# Fitting a minibinder to a VOC domain-containing protein

How does a small protein cover a surface that mixes charged groups with oily and aromatic side chains? Burying the oily parts is favorable, but stripping water from a charge is costly. That is the problem facing this 80-residue minibinder at a site on its target, a VOC domain-containing protein. All structures and outcomes here are computed predictions, not laboratory measurements.

Target sequence: MKLFKDSIFWVEIAVSDFDRAKKFYSTIYDYDMPDIDTGDGRMGFLPHDRDAGGIGAAIVSGPDYTPANIGIKIVLNGGKDLGEVLKRVEKAGGKVISPKKQVSPSFGCLGTFEDTEGNVVSLHSMQ

Starting binder: SSTMELGDDEITLNLSEGGKTASIVVDINKFLNAKNKKELQKLIRKLRKRLLKEVSPKKARFMLRRFLQEYQYQKEKRAR

The two are predicted to dock like this:
């Protein structure tokens, strides 16, 4: 079979208090998250450049969307330096679980936070 | 399986569930031209009702989110 470019097409992060989560993710990424009320839920769009071939993600509230700190682990893009995102986590109401640490020169760095909803989320950057 | 087809001014939602098929054609420009959040929400509620006539609530939510991902992308592209 021919390899596809990415194993992931889209990611959704379950949130329970949408306004609280929107404020959190807007704060740590330093932007105004665009959001849409879908009728029985809401969705908010994380930063994403689809024209550059990037993969998008959203926070989503509604039926079947339950925040969790176990199971699937999500590693979000931390930009140039994930430390810039992590440093905003606690003022945004979240908790830093693991500080920024280089895993290897070729892999880059990881850091981990708990968002306001109880999700445990990692960040990746090359620096 | 259900699919979304992009045309110049229309998005076609092809729905498939339990052996039943249906198609919903959506004028994306109505959404892009909404003047405020209230108009947009009215359009979203109408589309959600159309989907619920054809598929289960779970499938309708999935298809609505796929449509709204495309709407958000096109809205942002216009603003560039």
């Amino acid at each position: 079979m021919k390899l596809f470019k990415d194993s992931i097409f889209w990611v959704e992060i379950a949130v329970s208090d949408f306004d609280r989560a929107k404020k959190f993710y807007s704060t740590i990424y330093d932007y105004d998250m665009p959001d849409i009320d879908t009728g029985d839920g809401r969705m908010g769009f994380l930063p994403h450049d689809r024209d550059a071939g990037g993969i998008g993600a959203a926070i989503v509230s509604g039926p079947d969307y339950t925040p969790a700190n176990i199971g699937i682990k999500i590693v979000l893009n931390g930009g140039k330096d994930l430390g810039e995102v992590l440093k905003r986590v606690e003022k945004a109401g979240g908790k830093v679980i693991s500080p920024k640490k280089q895993v290897s020169p070729s892999f880059g760095c990881l850091g981990t936070f708990e968002d306001t909803e109880g999700n445990v989320v990692s960040l990746h950057s090359m620096q | 399986s259900s699919t979304m087809e992009l045309g110049d001014d229309e998005i076609t939602l092809n729905l498939s569930e339990g052996g039943k098929t249906a198609s919903i054609v959506v004028d994306i420009n109505k959404f892009l031209n909404a003047k405020n959040k209230k108009e947009l929400q009215k359009l979203i509620r109408k589309l959600r009702k159309r989907l619920l006539k054809e598929v289960s609530p779970k499938k309708a939510r999935f298809m609505l989110r796929r449509f709204l991902q495309e709407y958000q992308y096109q809205k942002e592209k216009r603003a560039r």

Each step makes one or more replacements in the reference, the best binder so far.

## Helix 3 and the target's aromatic patch

Step 1 is Q72W, replacing a helix 3 glutamine that rests against target P34 and F45. Predicted binding is far weaker, and the binder has no reliable placement. The bulky indole may not fit here.

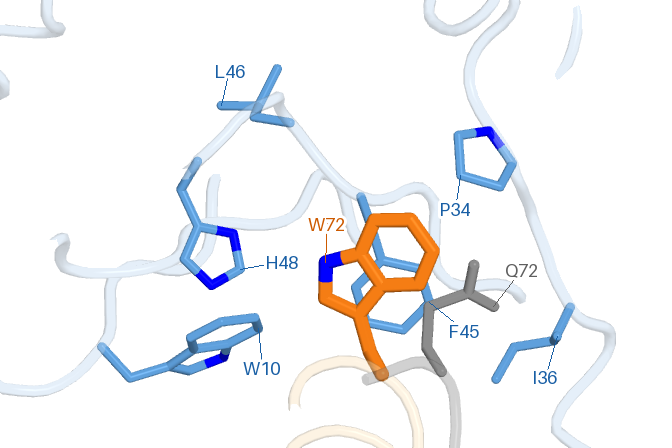
Q72W near target W10, P34 and F45, with the old side chain gray, the new one orange and target residues blue. Dashes in these pictures mark polar contacts in a single prediction; a bond that most other predictions lack is treated as absent in the text.

Step 2, Q69R, changes a glutamine lying against target W10. It is predicted to improve binding and becomes the reference. Arginine keeps that contact, while binder L68 loses touch with target M43. The longer side chain may cover the tryptophan better.

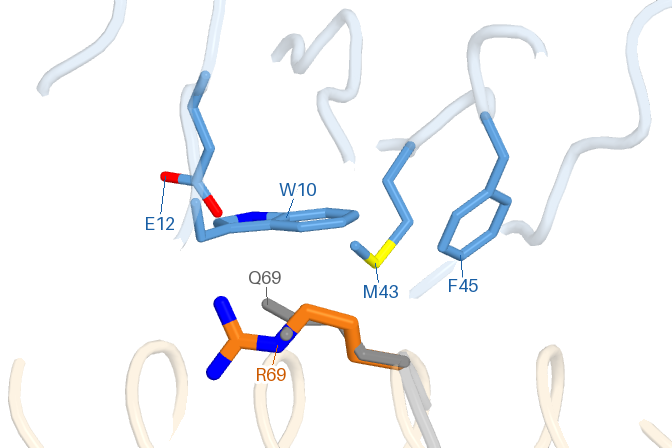
Q69R beside target W10, E12, M43 and F45.

## Helix 2 along the acidic strand

In step 3, Q41L replaces a glutamine that leans on target D37 and hydrogen-bonds to its backbone. Predicted binding is stronger, so L41 is carried forward. Leucine still meets D37, and binder L68 regains target M43. The hydrogen bond was perhaps worth little, since water can supply one too.

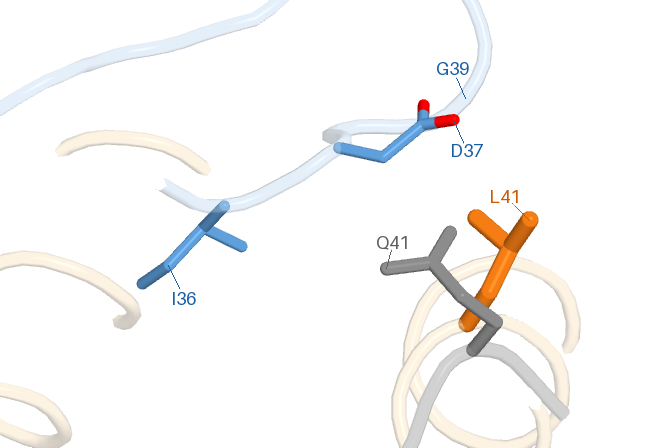
Q41L alongside target I36, D37 and G39.

Step 4 tries K37Y, where the lysine forms a salt bridge with target D35 but also sits near the positive target K22. The replacement is predicted to impair binding severely. Tyrosine hydrogen-bonds to the backbone of target D37, and binder R80 gains a salt bridge to target D49, but these apparently cannot make up for the lost charge pair.

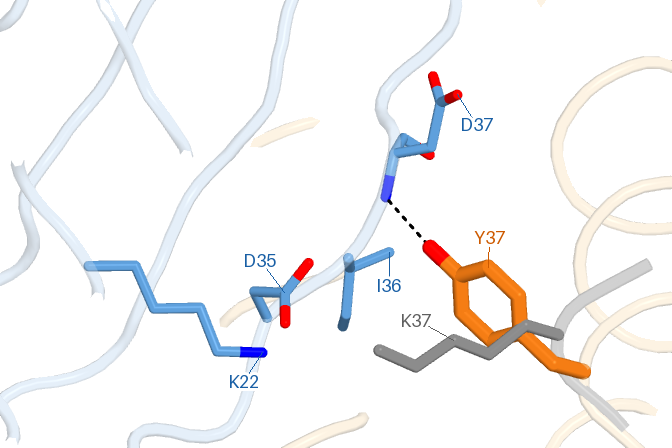
K37Y among target K22, D35, I36 and D37.

Step 5, K37M, swaps the same salt-bridging lysine for an uncharged chain of similar shape. Predicted binding is much weaker, with no dependable pose. This suggests that attraction to target D35 outweighs repulsion from target K22.

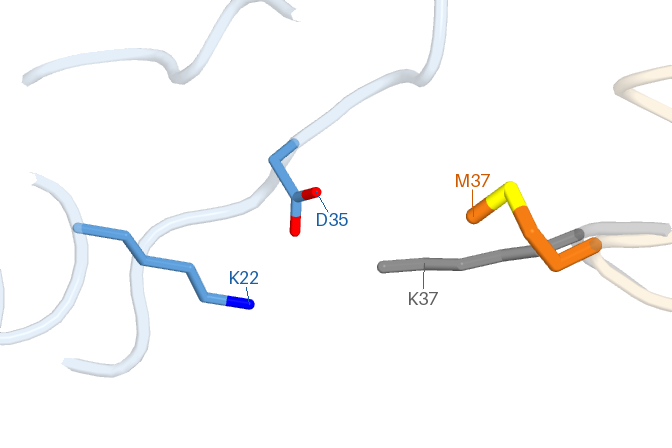
K37M laid onto the earlier design's pose, near target K22 and D35.

## The C-terminal half of helix 3

Step 6 is Q72F, at the glutamine touching target P34 and F45. It is predicted to diminish binding sharply. The ring keeps both neighbors and adds target I36, while binder L68 loses target M43. As with tryptophan, a rigid ring may disturb how the helix sits.

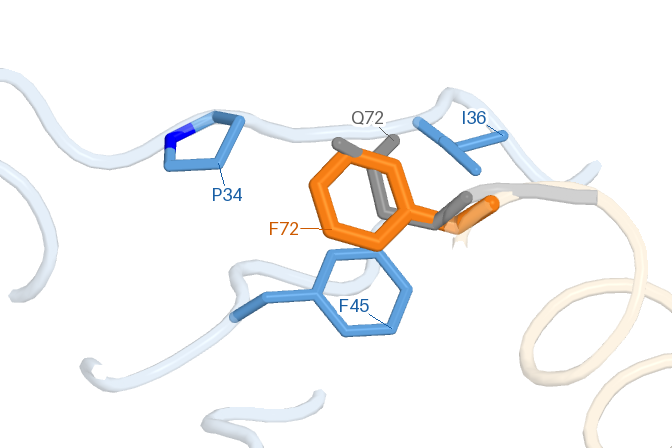
Q72F with target P34, I36 and F45.

In step 7, Y73R replaces a tyrosine that lies against target R50 and D51 and hydrogen-bonds to the latter. Predicted binding becomes far weaker. Arginine makes a salt bridge with D51, but brings its charge up against R50, and binder L68 again loses target M43. A neutral ring plausibly suits this pair of opposite charges better.

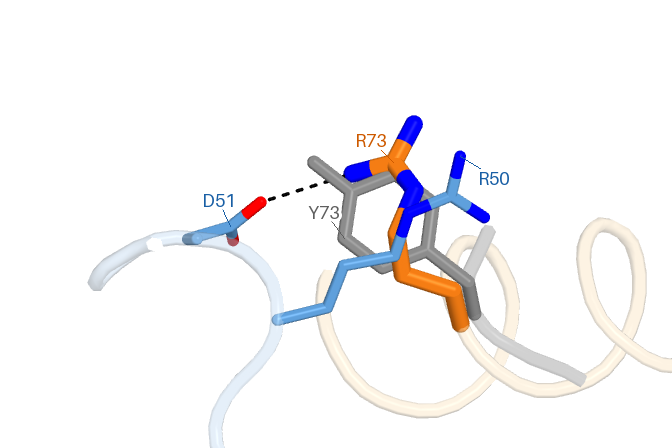
Y73R next to target R50 and D51.

## Across both helices

Step 8 combines I44M+K77R+R80H. The isoleucine contacts target T38, the lysine grazes target D51, and the arginine forms a salt bridge with that aspartate. Together they are predicted to impair binding greatly. No convincing complex emerges, so the loss cannot be traced to any one replacement.

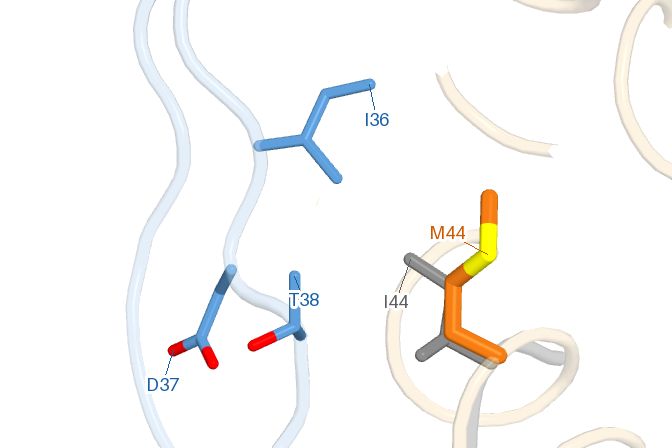
I44M near target I36, D37 and T38.

Step 9 is R65V+R69L+R80H. Binder R65 pairs with target E12, touches target M43 and hydrogen-bonds to target Y65; binder R69 covers target W10, and binder R80 pairs with target D51. Predicted binding is far weaker. Valine retains only M43, leucine meets target W10 and F45, and histidine has no lasting partner. Binder R61 shifts from target D40 and P63 to E12 and Y65. Removing three positive charges opposite an acidic surface is a likely cause.

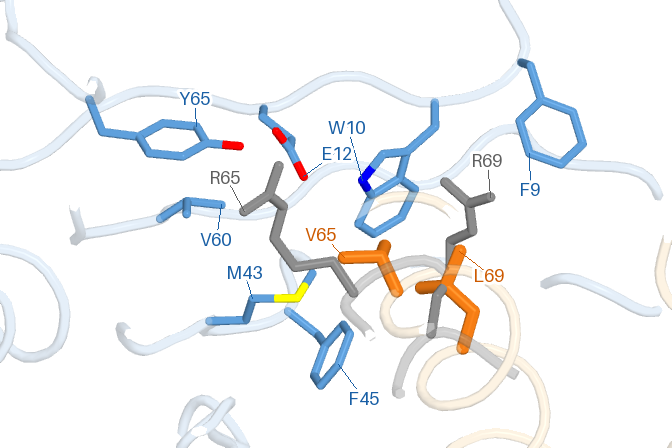
R65V+R69L among target W10, E12, M43, F45 and Y65.

Step 10, R69I, changes only the arginine on target W10. Predicted binding is essentially unchanged, and the reference keeps R69. Isoleucine touches target W10 and M43, while binder L68 loses M43. Covering the tryptophan thus seems to matter more here than charge.

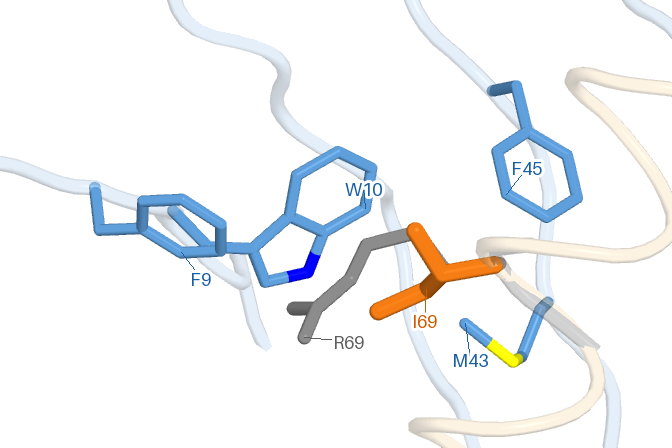
R69I beside target F9, W10, M43 and F45.

Step 11 makes R48T, at a helix 2 arginine that only brushes target T38 in the reference. It is predicted to diminish binding drastically, leaving no trustworthy pose. That faint contact does not explain the loss, although the arginine's salt bridge to target D40 in the starting design hints at a role for its charge.

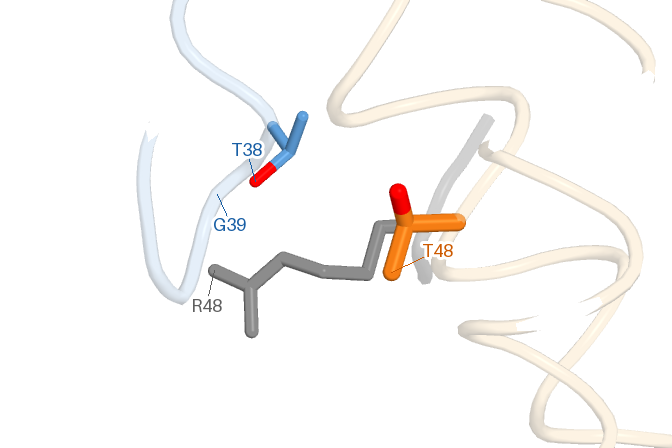
R48T near target T38 and G39.

Step 12, M4L+L52F+R66M, alters strand 1, helix 2 and helix 3 at residues with no persistent target contact. The set is predicted to boost binding and becomes the reference. Binder M66 now reaches target W10, while binder L4 and F52 remain off the interface. Binder R65 adds packing against target E12, and binder R69 reaches target F9, though it also nears the positive target R50. Binder K37 loses its proximity to target K22, and binder R61 its salt bridge to target D64. Extra cover for the aromatic patch may explain the gain, but changes within the binder's fold could contribute.

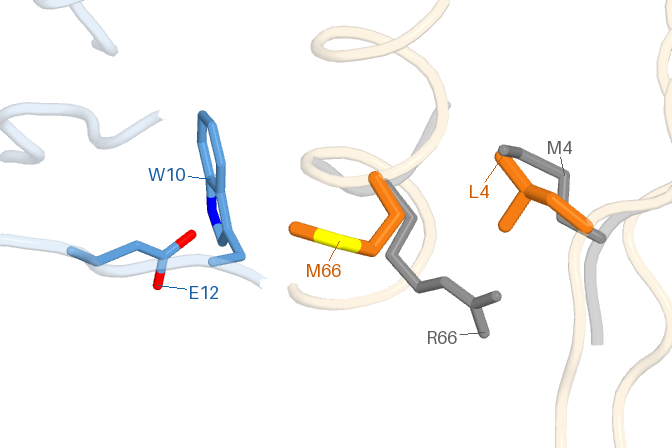
R66M+M4L, with target W10 and E12.

Step 13 is K37L+R65K+E70L, at residues that form salt bridges with target D35, E12 and R50, respectively. Predicted binding is much weaker, and the binder's placement is uncertain. Removing two charge pairs and altering a third probably costs too much, though their shares cannot be separated.

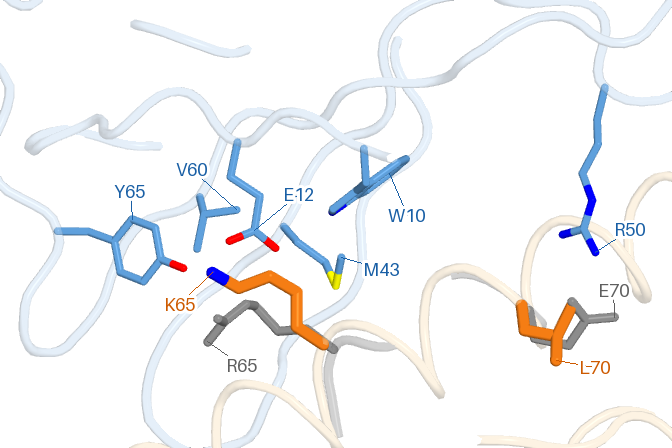
R65K+E70L laid onto the earlier design's pose, near target E12, M43, R50 and Y65.

## Against the target's loops

Step 14, K58H, replaces a helix 3 lysine that skims target D64. Predicted binding holds about level, so the reference stays. Histidine makes equally little contact, suggesting a peripheral position.

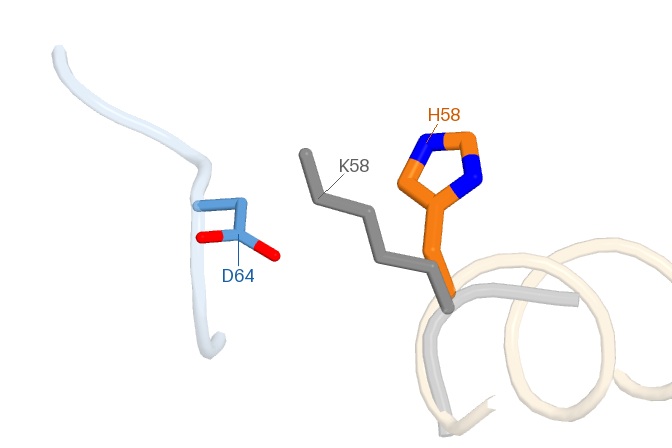
K58H beside target D64.

Step 15 puts Q72F into the current reference, where the glutamine still meets target P34 and F45. It is predicted to impair binding, though less heavily than in step 6. Phenylalanine keeps both partners, so contacts alone do not explain the preference for glutamine.

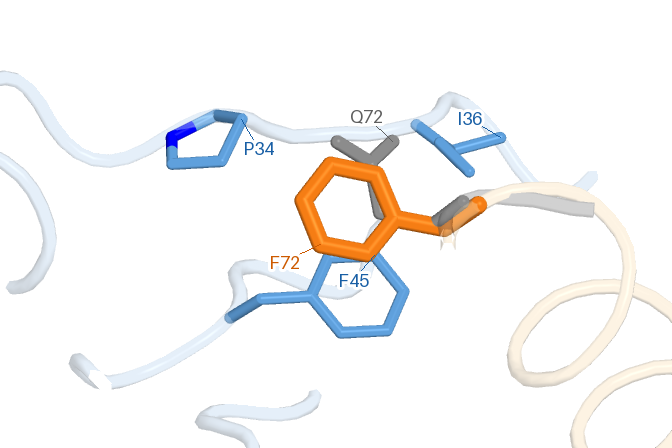
Q72F near target P34, I36 and F45.

In step 16, L64H changes a helix 3 leucine resting on target T38. Predicted binding is weaker. Histidine hardly reaches T38, binder R65 loses target V60, and binder L68 loses target M43, although binder Q72 gains target I36. The flat, polar ring probably fits the threonine's methyl group less well.

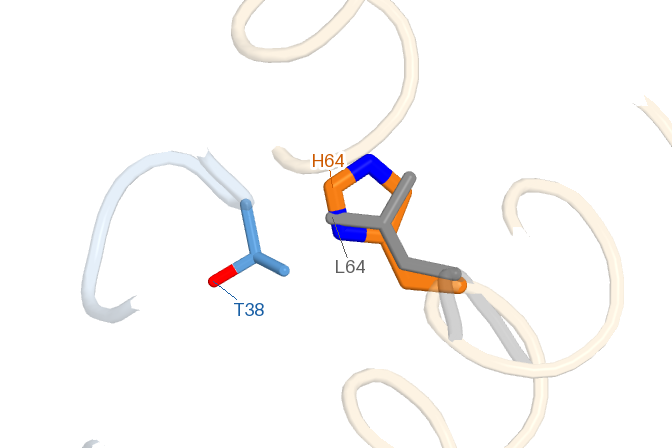
L64H next to target T38.

Step 17 is T3S+I44V+R45N. Of these, only the helix 2 isoleucine has a steady partner, target T38. The combination is predicted to improve binding and is kept. Valine preserves that contact, asparagine grazes target G39, and the strand 1 serine stays off the interface; binder K37 is again near target K22. The smaller side chains may let helix 2 settle against the loop, but the contacts offer no clear explanation, and no replacement can be credited alone.

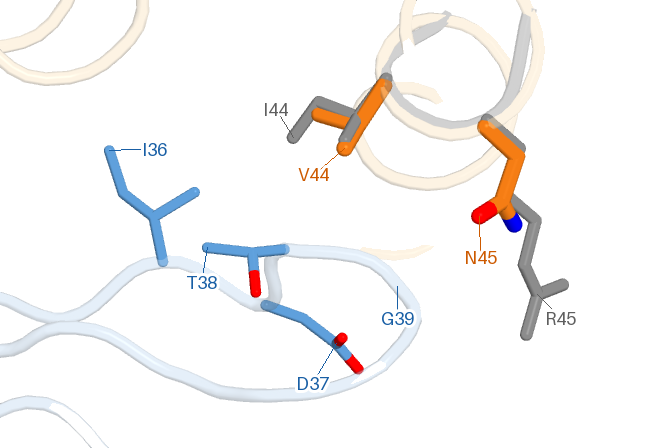
I44V+R45N alongside target I36, D37, T38 and G39.

## What this target wants from a binder

The best design is that of step 17, carrying T3S+M4L+Q41L+I44V+R45N+L52F+R66M+Q69R. Its predicted binding is far stronger than the starting binder's, and its interface is modelled with confidence.

Final binder: SSSLELGDDEITLNLSEGGKTASIVVDINKFLNAKNKKELLKLVNKLRKRLFKEVSPKKARFMLRMFLREYQYQKEKRAR

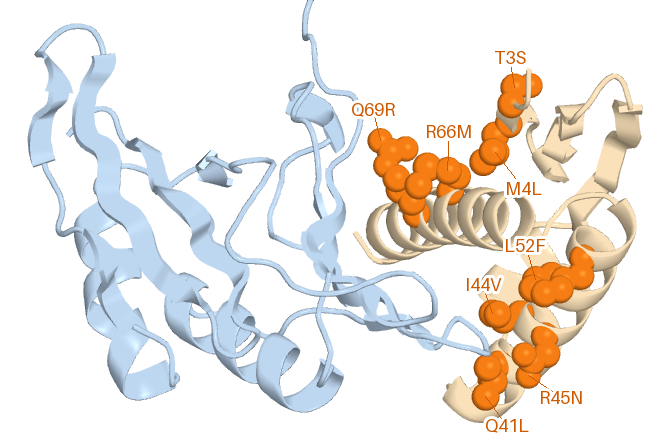
The final complex, with the target pale blue, the binder pale orange and side chains that differ from the start as orange spheres.

The predictions favor nonpolar side chains at binder L41, V44, L64 and L68, along the target's I36 to T38 stretch and M43. They also favor covering target W10, here with binder M66 and R69, though isoleucine serves about as well at 69.

Around this packing, they favor complementary charges: binder K37 with target D35, binder R48 and R61 with target D40, binder R65 with target E12, binder E70 with target R50, and binder R80 with target D51. Single replacements support K37 and R48; the rest are inferred from contacts or combined replacements.

Finally, the predictions favor keeping binder Q72 against target F45 and binder Y73 over target R50 and D51. They argue against aromatic bulk at binder position 72, arginine at 73, histidine at 64, and removing the positive charge at 37 or 48.